Changes to an antibody Fv against a bacterial reactive intermediate/imine deaminase

The starting design was an antibody Fv modelled against a bacterial reactive intermediate/imine deaminase. Every structure and outcome here was computed, and none was checked by experiment.

Target sequence: MTPPKIILVPDLPTANPTYNHAVRLGDTIYVSGQIGIDPTTGELVSGGQIAEYQQALRNLETILQAAGSSLQRVVKTTIYMTDVSQLPALNRIYAGFFPLAPPAKTGVEVSRLAVGAKIEIEAIAAAGE

Starting design: VH: EVQLVESGGGLVQPKGSLKLSCAASGFSLKAWQMNWVRQAPGKGLEWVARIYVKSYGYVTYYADSVKDRFTISRDDSQSMLYLQMNNLKTEDTAMYYCVRGTFLYWGQGTSVTVSS VL: DIQMTQSPASLSASVGETVTITCRASGNINNTLAWFQQKQGKSPQLLVYNAETLADGVPSRFSGSGSGTQYSLKINSLQPEDFGSYYCQHIDIYSTTFGGGTKLEIK

Predicted starting complex, target first:
């Protein structure tokens, strides 16, 4: 049985000890849900759900790179949004981060997210580049 | 630029008290757990204390060697971290470092000497 | 209650040699291990985190490896600036534990 490996990224906040940035089990990486926190300020970026999504995707990429992976190795995403009416704009942003062979995807509208975030994305990725 | 600047070190007698400060700049302190680490002269690194953020209730943890004598605290509005050290012992003599989160950024340290 | 046993405590080597420093944890730490370098009179600097990932700006002659309870830092082709002290570290929710340190000295 392969033991899990913890992934922590030094340049991303680790203020809440109830989760790690990611956990690797064998060849699979499970990435904690990302919200639009600017890692420099520790605050949600301004600009609403659209701007938050761009930042959350950049944070996801940062974690994957620290785990020895990449966005191209993502096999599944789940997106929790607070305003599904913006889906066409959200899809265009997403396509910029996953321009080739995009992963399996779930999108869902939710009532609220932690810390007042307007969108959150989690991912499962294969290890490696 | 992330910076951590410790102050408040000095010479103090056993059973005395001292309060260390750490001024944080270049990042939002409120987003980060913070630590104190010390190093006795010629010795290795010893973790002293950690404080979490408001969303986790400002929970604190301490090394057994300092528990009930030291108190870590923070003022996020002023970007300050503190270490209140009471009932000091000669073995508390060390350089004290302020350290962010996952230990990427360290201050320069402030020296504490506990001597009769 | 994880204890970290670091070896050797001191090591003499020549420029150009390859050295390995090891750290054993008293229980499985799931790669939550970091390596630090401390030059005399300076604050420690992060070299490796998550057991094997180099921090930004760290030369590629440094590498970390290991899993479970056994971890190593390897320095290939030792340079004059690599002499100093090295520490492994494990972090969990309740505490942080450093290894005892390794002083790397020029032969």
């Amino acid at each position: 049985m392969t033991p899990p490996k913890i992934i922590l990224v030094p340049d991303l906040p680790t203020a809440n000890p109830t989760y790690n940035h990611a956990v690797r089990l064998g060849d699979t990486i499970y990435v904690s849900g990302q919200i639009g926190i600017d890692p420099t300020t520790g605050e949600l970026v301004s600009g609403g759900q659209i701007a938050e999504y761009q930042q959350a995707l950049r944070n996801l990429e940062t974690i994957l790179q620290a785990a020895g992976s990449s966005l191209q190795r993502v096999v599944k995403t789940t997106i929790y949004m607070t305003d599904v009416s913006q889906l066409p704009a959200l899809n265009r942003i997403y396509a910029g981060f996953f321009p080739l062979a995009p992963p399996a995807k779930t999108g869902v509208e939710v009532s609220r997210l932690a810390v007042g975030a307007k969108i959150e994305i989690e991912a499962i990725a294969a290890a490696g580049e | 630029e992330v910076q951590l600047v410790e102050s408040g070190g000095g010479l103090v007698q056993p059973k005395g008290s001292l309060k260390l400060s750490c001024a944080a700049s270049g990042f939002s302190l409120k987003a980060w757990q913070m630590n104190w680490v010390r190093q006795a002269p010629g010795k290795g690194l010893e973790w002293v204390a950690r404080i979490y953020v408001k969303s986790y209730g400002y929970v604190t943890y301490y090394a057994d060697s300092v528990k009930d004598r030291f108190t870590i605290s923070r003022d996020d509005s002023q970007s300050m971290l503190y270490l209140q050290m009471n009932n000091l012992k000669t073995e508390d003599t060390a350089m004290y470092y302020c350290v962010r989160g996952t230990f990427l950024y360290w201050g320069q340290g402030t020296s504490v000497t506990v001597s009769s | 209650d994880i204890q970290m046993t670091q070896s050797p405590a001191s090591l003499s080597a020549s420029v150009g040699e390859t050295v390995t420093i090891t750290c054993r944890a008293s229980g499985n730490i799931n790669n939550t291990l970091a390596w630090f370098q401390q030059k005399q009179g300076k604050s420690p600097q992060l070299l490796v985190y998550n057991a094997e990932t180099l921090a930004d700006g760290v030369p590629s002659r440094f590498s970390g490896s290991g899993s479970g309870t056994q971890y190593s830092l390897k320095i290939n082709s030792l340079q004059p600036e690599d002499f100093g002290s090295y520490y492994c570290q494990h972090i969990d929710i309740y505490s942080t534990t450093f290894g005892g340190g390794t002083k790397l000295e020029i032969k």

Numbering runs sequentially along each chain, not by an antibody scheme. Binder residues are marked HC (heavy chain) or LC (light chain), and unmarked residues belong to the target.

The Fv lay along the target's N-terminal loop, from Pro4 to Thr18. The LC covered the early part, with LC Asn31 against Lys5, LC Asn50 along Ile7 and Leu8, and LC Tyr49 on Pro10. The HC covered most of the remainder and reached a second loop at Thr41 and Glu43. Each round was made on the incumbent, the best design up to that point.

Round 1. With HC K30E+Y52L+L104Y installed, the binder was predicted to be far inferior, and the starting design stayed. HC Lys30 in CDR-H1 had formed a salt bridge with Glu43, HC Tyr52 in CDR-H2 had rested on Pro17, and HC Leu104 in CDR-H3 on Pro10. The variant could not be placed reliably, so its contacts were unknown. A carboxylate facing Glu43 may have been repelled, but the three changes could not be separated.

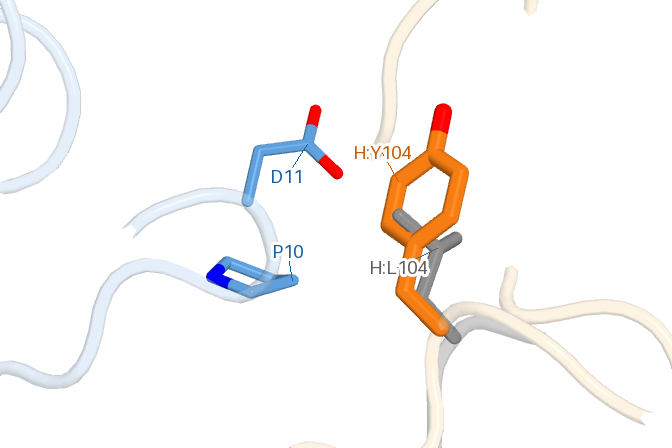
HC L104Y beside target Pro10 and Asp11, with the old side chain gray, the new one orange and target residues blue. The close-ups each come from a single predicted structure, whose polar contacts are dashed; the text goes by what most predictions agree on, which may be fewer bonds.

Round 2. Applied to the incumbent, HC S28G+T102W was predicted to favor binding, and both changes were carried forward. HC Ser28 in CDR-H1 had touched Thr41 and hydrogen-bonded to its backbone, whereas glycine made a backbone-to-backbone bond with Thr40. In CDR-H3, HC Thr102 had met only Thr14. Tryptophan hydrogen-bonded to that residue and also reached Leu8, while HC Gln33 gained a bond to the Thr14 backbone. The large indole plausibly filled space that threonine left open, though neither change was tried alone.

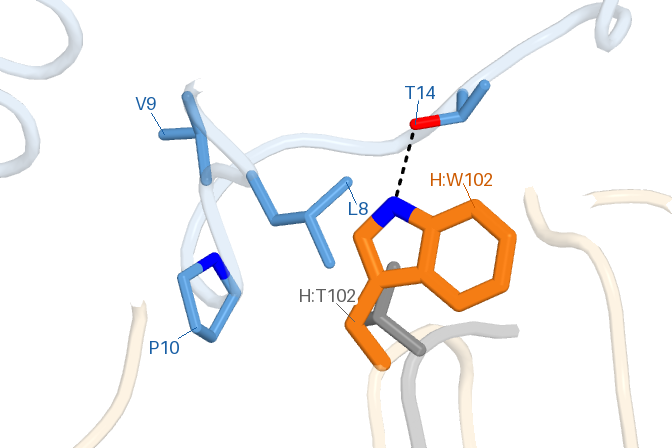
HC T102W with target Leu8, Val9, Pro10 and Thr14.

Round 3. Introducing LC Y49D was predicted to lower binding sharply, and it was dropped. LC Tyr49, a framework residue next to CDR-L2, had spanned Pro10 and the helical Ala66. Aspartate kept only Pro10. A short, charged side chain was probably a poor cover for this nonpolar patch, and new contacts from LC Asn30 to Pro3 and Pro4 did not compensate.

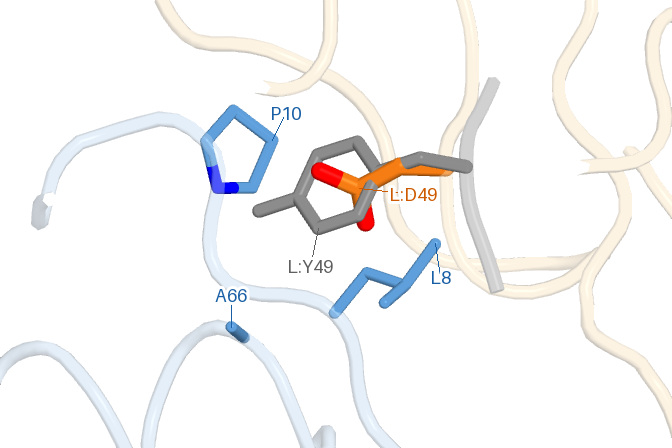
LC Y49D with target Leu8, Pro10 and Ala66.

Round 4. Following LC Y49R, the modelled complex was much less stable, so the tyrosine stayed. Arginine reached both Pro10 and Ala66, although HC Trp32 lost Asp11 and HC Gln33 lost its bond to Thr14. The contacts alone did not explain so large a decline. Together with round 3, the result suggested that this patch preferred a neutral aromatic ring to a charge of either sign.

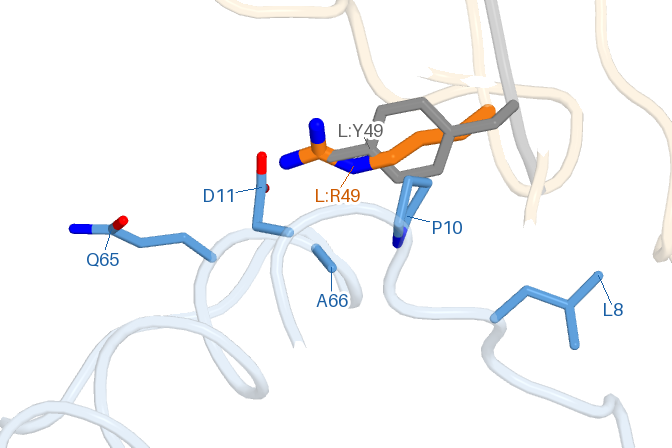
LC Y49R with target Leu8, Pro10, Asp11, Gln65 and Ala66.

Round 5. With HC G28T+W102E installed, the binder was predicted to be markedly inferior, and neither change was kept. HC Thr28 preserved the backbone bond to Thr40, added another and touched Thr41. HC Glu102 still met Leu8 and Thr14, but exchanged the hydrogen bond to Thr14 for one to the Val9 backbone. Replacing a broad ring with a charge beside Leu8 seemed the likelier cost, though the threonine could not be cleared.

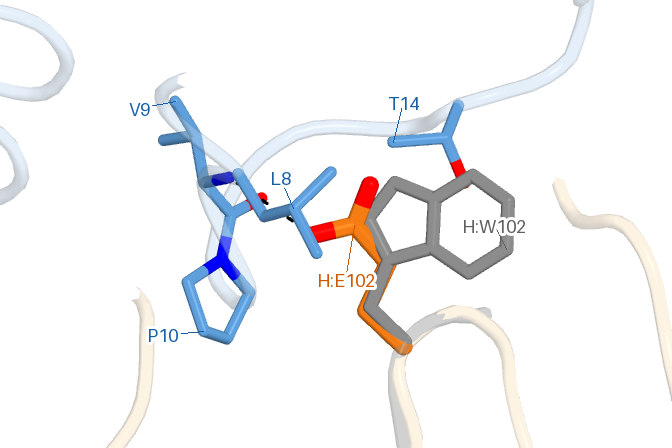
HC W102E with target Leu8, Val9, Pro10 and Thr14.

Round 6. Applied to the incumbent, LC N31E favored binding in the prediction and was adopted. LC Asn31 in CDR-L1 had simply leaned on Lys5. Glutamate kept that contact and formed salt bridges with Lys5 and Arg24, while LC Asn30 and LC Asn50 gained hydrogen bonds to Pro4 and Lys5, respectively. The credit belonged to this single change, most likely because its longer, acidic side chain matched a basic patch. The gain came despite the same HC Trp32 and HC Gln33 losses seen in round 4.

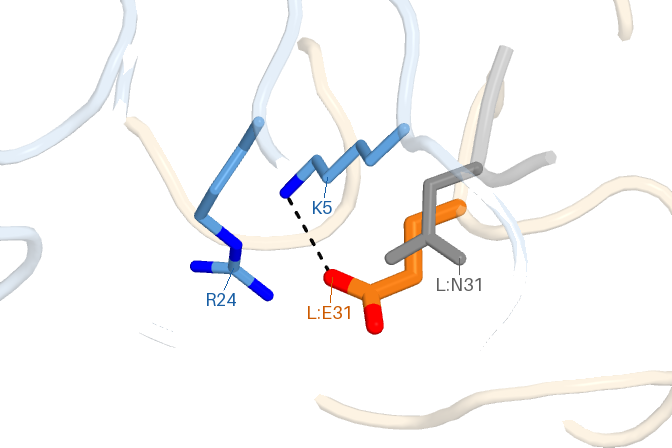
LC N31E with target Lys5 and Arg24.

Round 7. Introducing HC F27L+K30S was predicted to lower binding, and the incumbent stood. HC position 27 only grazed Thr40 as either phenylalanine or leucine. HC Ser30 gave up the lysine's salt bridge with Glu43 and found no lasting partner. That lost charge pair was the most apparent cause, although the leucine might also have altered the shape of CDR-H1.

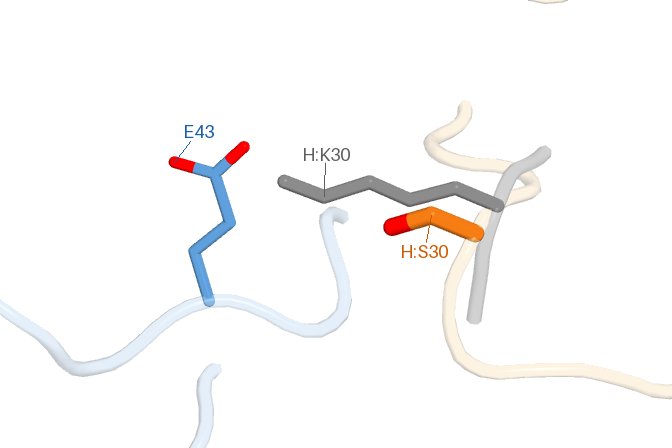
HC K30S with target Glu43.

Round 8. Following HC G26L+W32T, the complex was computed to be far less stable, and both changes were discarded. HC position 26 remained at the fringe of Thr40. HC Trp32 had covered Leu12 and Pro13, but threonine reached only Pro13, and HC Gly28 lost its backbone bond to Thr40. The smaller side chain probably left nonpolar surface uncovered, and replacing the glycine may also have strained CDR-H1.

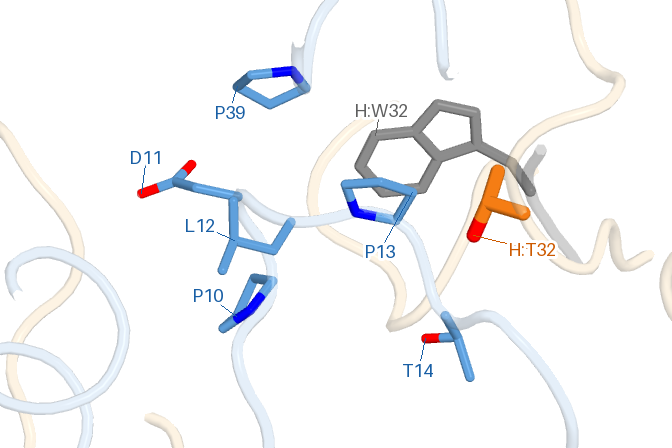
HC W32T with target Pro10 through Thr14 and Pro39.

Round 9. With HC K30H+Y52F and LC N50F installed, the binder was predicted to be much poorer, and the set was rejected. HC His30 replaced the salt bridge with hydrogen bonds to Glu43 and the Thr41 backbone. HC Phe52 sat on Pro17 as tyrosine had. In CDR-L2, LC Asn50 had hydrogen-bonded to Lys5 and the backbones of Leu8 and Ala66, whereas phenylalanine only lay along Lys5, Ile6 and Ile7. Losing that polar network, the salt bridge or both could have accounted for the decline.

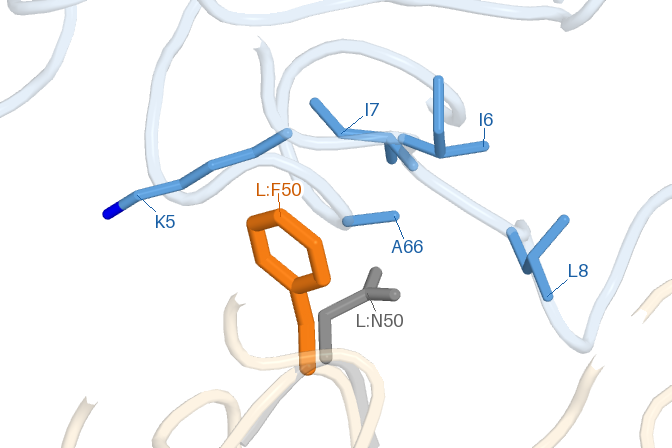
LC N50F with target Lys5 through Leu8 and Ala66.

Round 10. Applied to the incumbent, HC Y56I was roughly neutral for predicted binding and was not adopted. HC Tyr56 in CDR-H2 had touched Asn16, Pro17 and Thr18, while isoleucine retained only Pro17. The contacts on either side of the proline apparently contributed little.

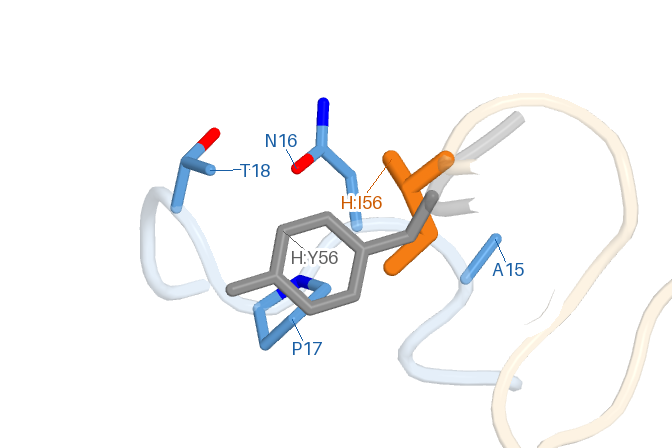
HC Y56I with target Ala15 through Thr18.

Round 11. Introducing HC A31I and LC N50H was predicted to lower binding greatly, so the incumbent remained. HC Ile31 in CDR-H1 kept Pro13 and added Gly42, but lost the backbone bond that alanine had made with Thr14. LC His50 preserved the asparagine's hydrogen bonds, yet nearby LC Thr53 lost its hold on Ala66. Extra bulk at either position may have displaced neighboring contacts. Hydrogen bonding at LC position 50 was not enough to protect this pair of changes.

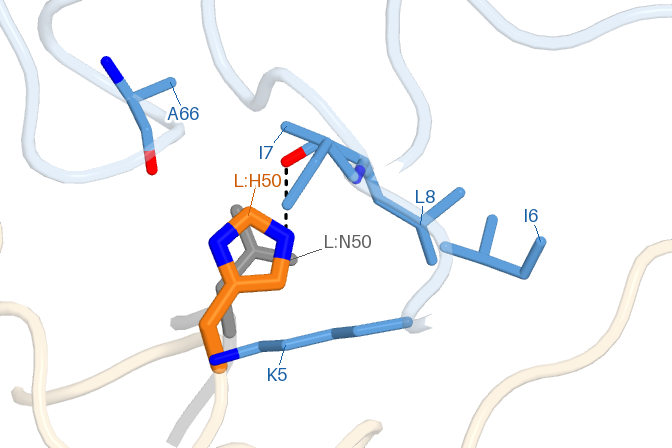
LC N50H with target Lys5 through Leu8 and Ala66.

Round 12. Following LC D56S+I93M, the modelled complex was about equally stable, and neither change went forward. Serine removed the like-charge pairing between LC Asp56 in CDR-L2 and Asp11 without making a stable contact of its own. In CDR-L3, LC Met93 met Pro17 just as isoleucine had. Unless the two effects cancelled, the repulsion was minor and either nonpolar side chain served.

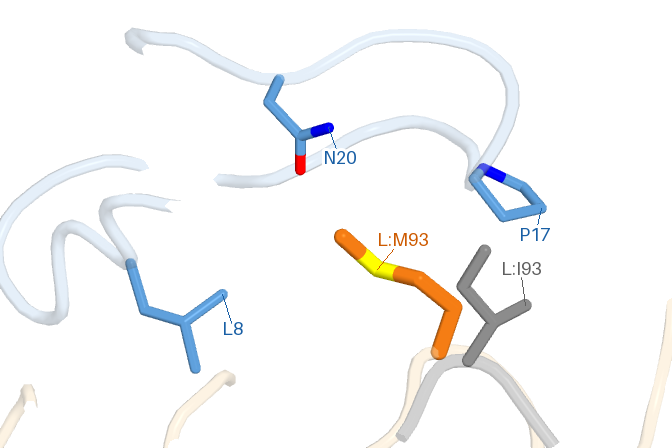
LC I93M with target Leu8, Pro17 and Asn20.

Round 13. With HC Y52W+V53T and LC D56T installed, the binder was predicted to be superior and became the incumbent. HC Trp52 extended the tyrosine's contact with Pro17 across Ala15 and Asn16. HC Val53 had no consistent partner by this stage, but threonine, similar in shape and bearing a hydroxyl, touched Ala15 and hydrogen-bonded to its backbone. LC Thr56 removed the acid near Asp11 and only brushed that residue. Round 12 hinted that the CDR-H2 pair mattered more, though no change was isolated.

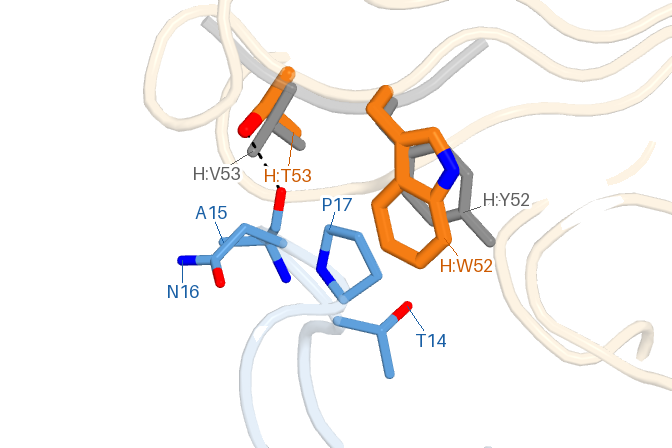
HC Y52W+V53T with target Thr14 through Pro17.

Round 14. Applied to the incumbent, HC L104F was predicted to disfavor binding, and leucine was retained. HC Leu104 had touched Pro10 and Asp11. Phenylalanine kept only Pro10, and HC Trp102 lost its own contact with that proline. The rigid ring probably fitted this shared space less well, and a new salt bridge between LC Glu52 and Lys5 did not offset the cost.

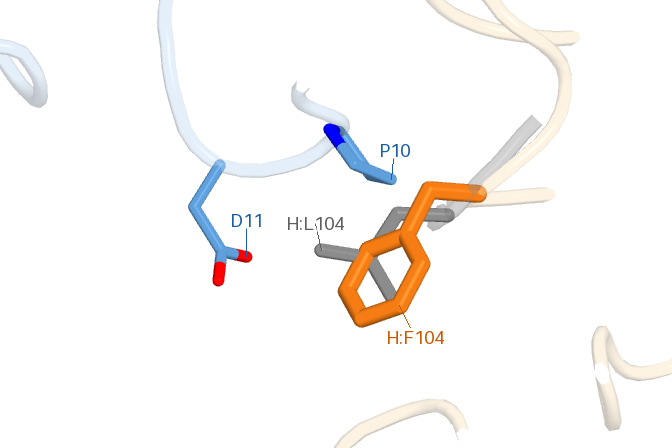
HC L104F with target Pro10 and Asp11.

The best design overall came from round 13 and carried HC S28G+Y52W+V53T+T102W and LC N31E+D56T. Its interface was modelled with confidence, and its predicted binding was far better than that of the start.

Final design: VH: EVQLVESGGGLVQPKGSLKLSCAASGFGLKAWQMNWVRQAPGKGLEWVARIWTKSYGYVTYYADSVKDRFTISRDDSQSMLYLQMNNLKTEDTAMYYCVRGWFLYWGQGTSVTVSS VL: DIQMTQSPASLSASVGETVTITCRASGNINETLAWFQQKQGKSPQLLVYNAETLATGVPSRFSGSGSGTQYSLKINSLQPEDFGSYYCQHIDIYSTTFGGGTKLEIK

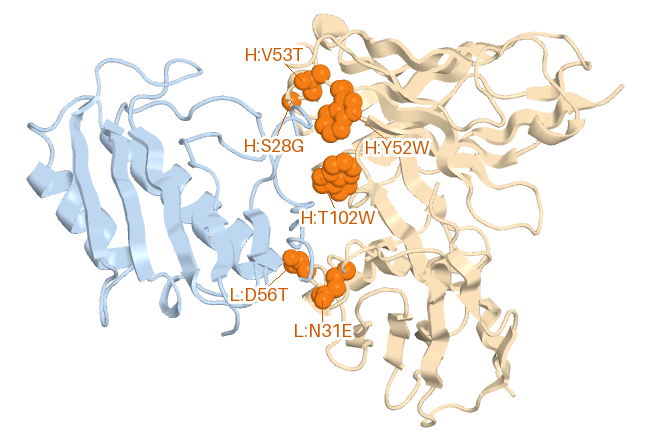
The whole final complex, with the target pale blue, the binder pale orange and side chains that differ from the start as orange spheres.

For this target, the predictions favored broad ring contacts along the N-terminal loop, with complementary charges at the edges. Single changes gave the firmest guidance: glutamate at LC 31 facing Lys5, tyrosine at LC 49 over Pro10 and Ala66, and leucine at HC 104 against Pro10 and Asp11. Combined changes pointed less directly to tryptophans at HC 32, 52 and 102, covering Leu12 and Pro13, Ala15 to Pro17, and Leu8, Pro10 and Thr14, respectively. They also supported lysine at HC 30 opposite Glu43, and compact polar side chains at HC 53 and LC 50 for bonding to the target backbone. HC 56, LC 56 and LC 93 appeared tolerant of the substitutions tried.

The predictions disfavored a charge at LC 49 and an aromatic ring at HC 104. With less certainty, they also argued against an acid at HC 102, removing the positive charge at HC 30, shrinking HC 32, and adding bulk at HC 31 or LC 50.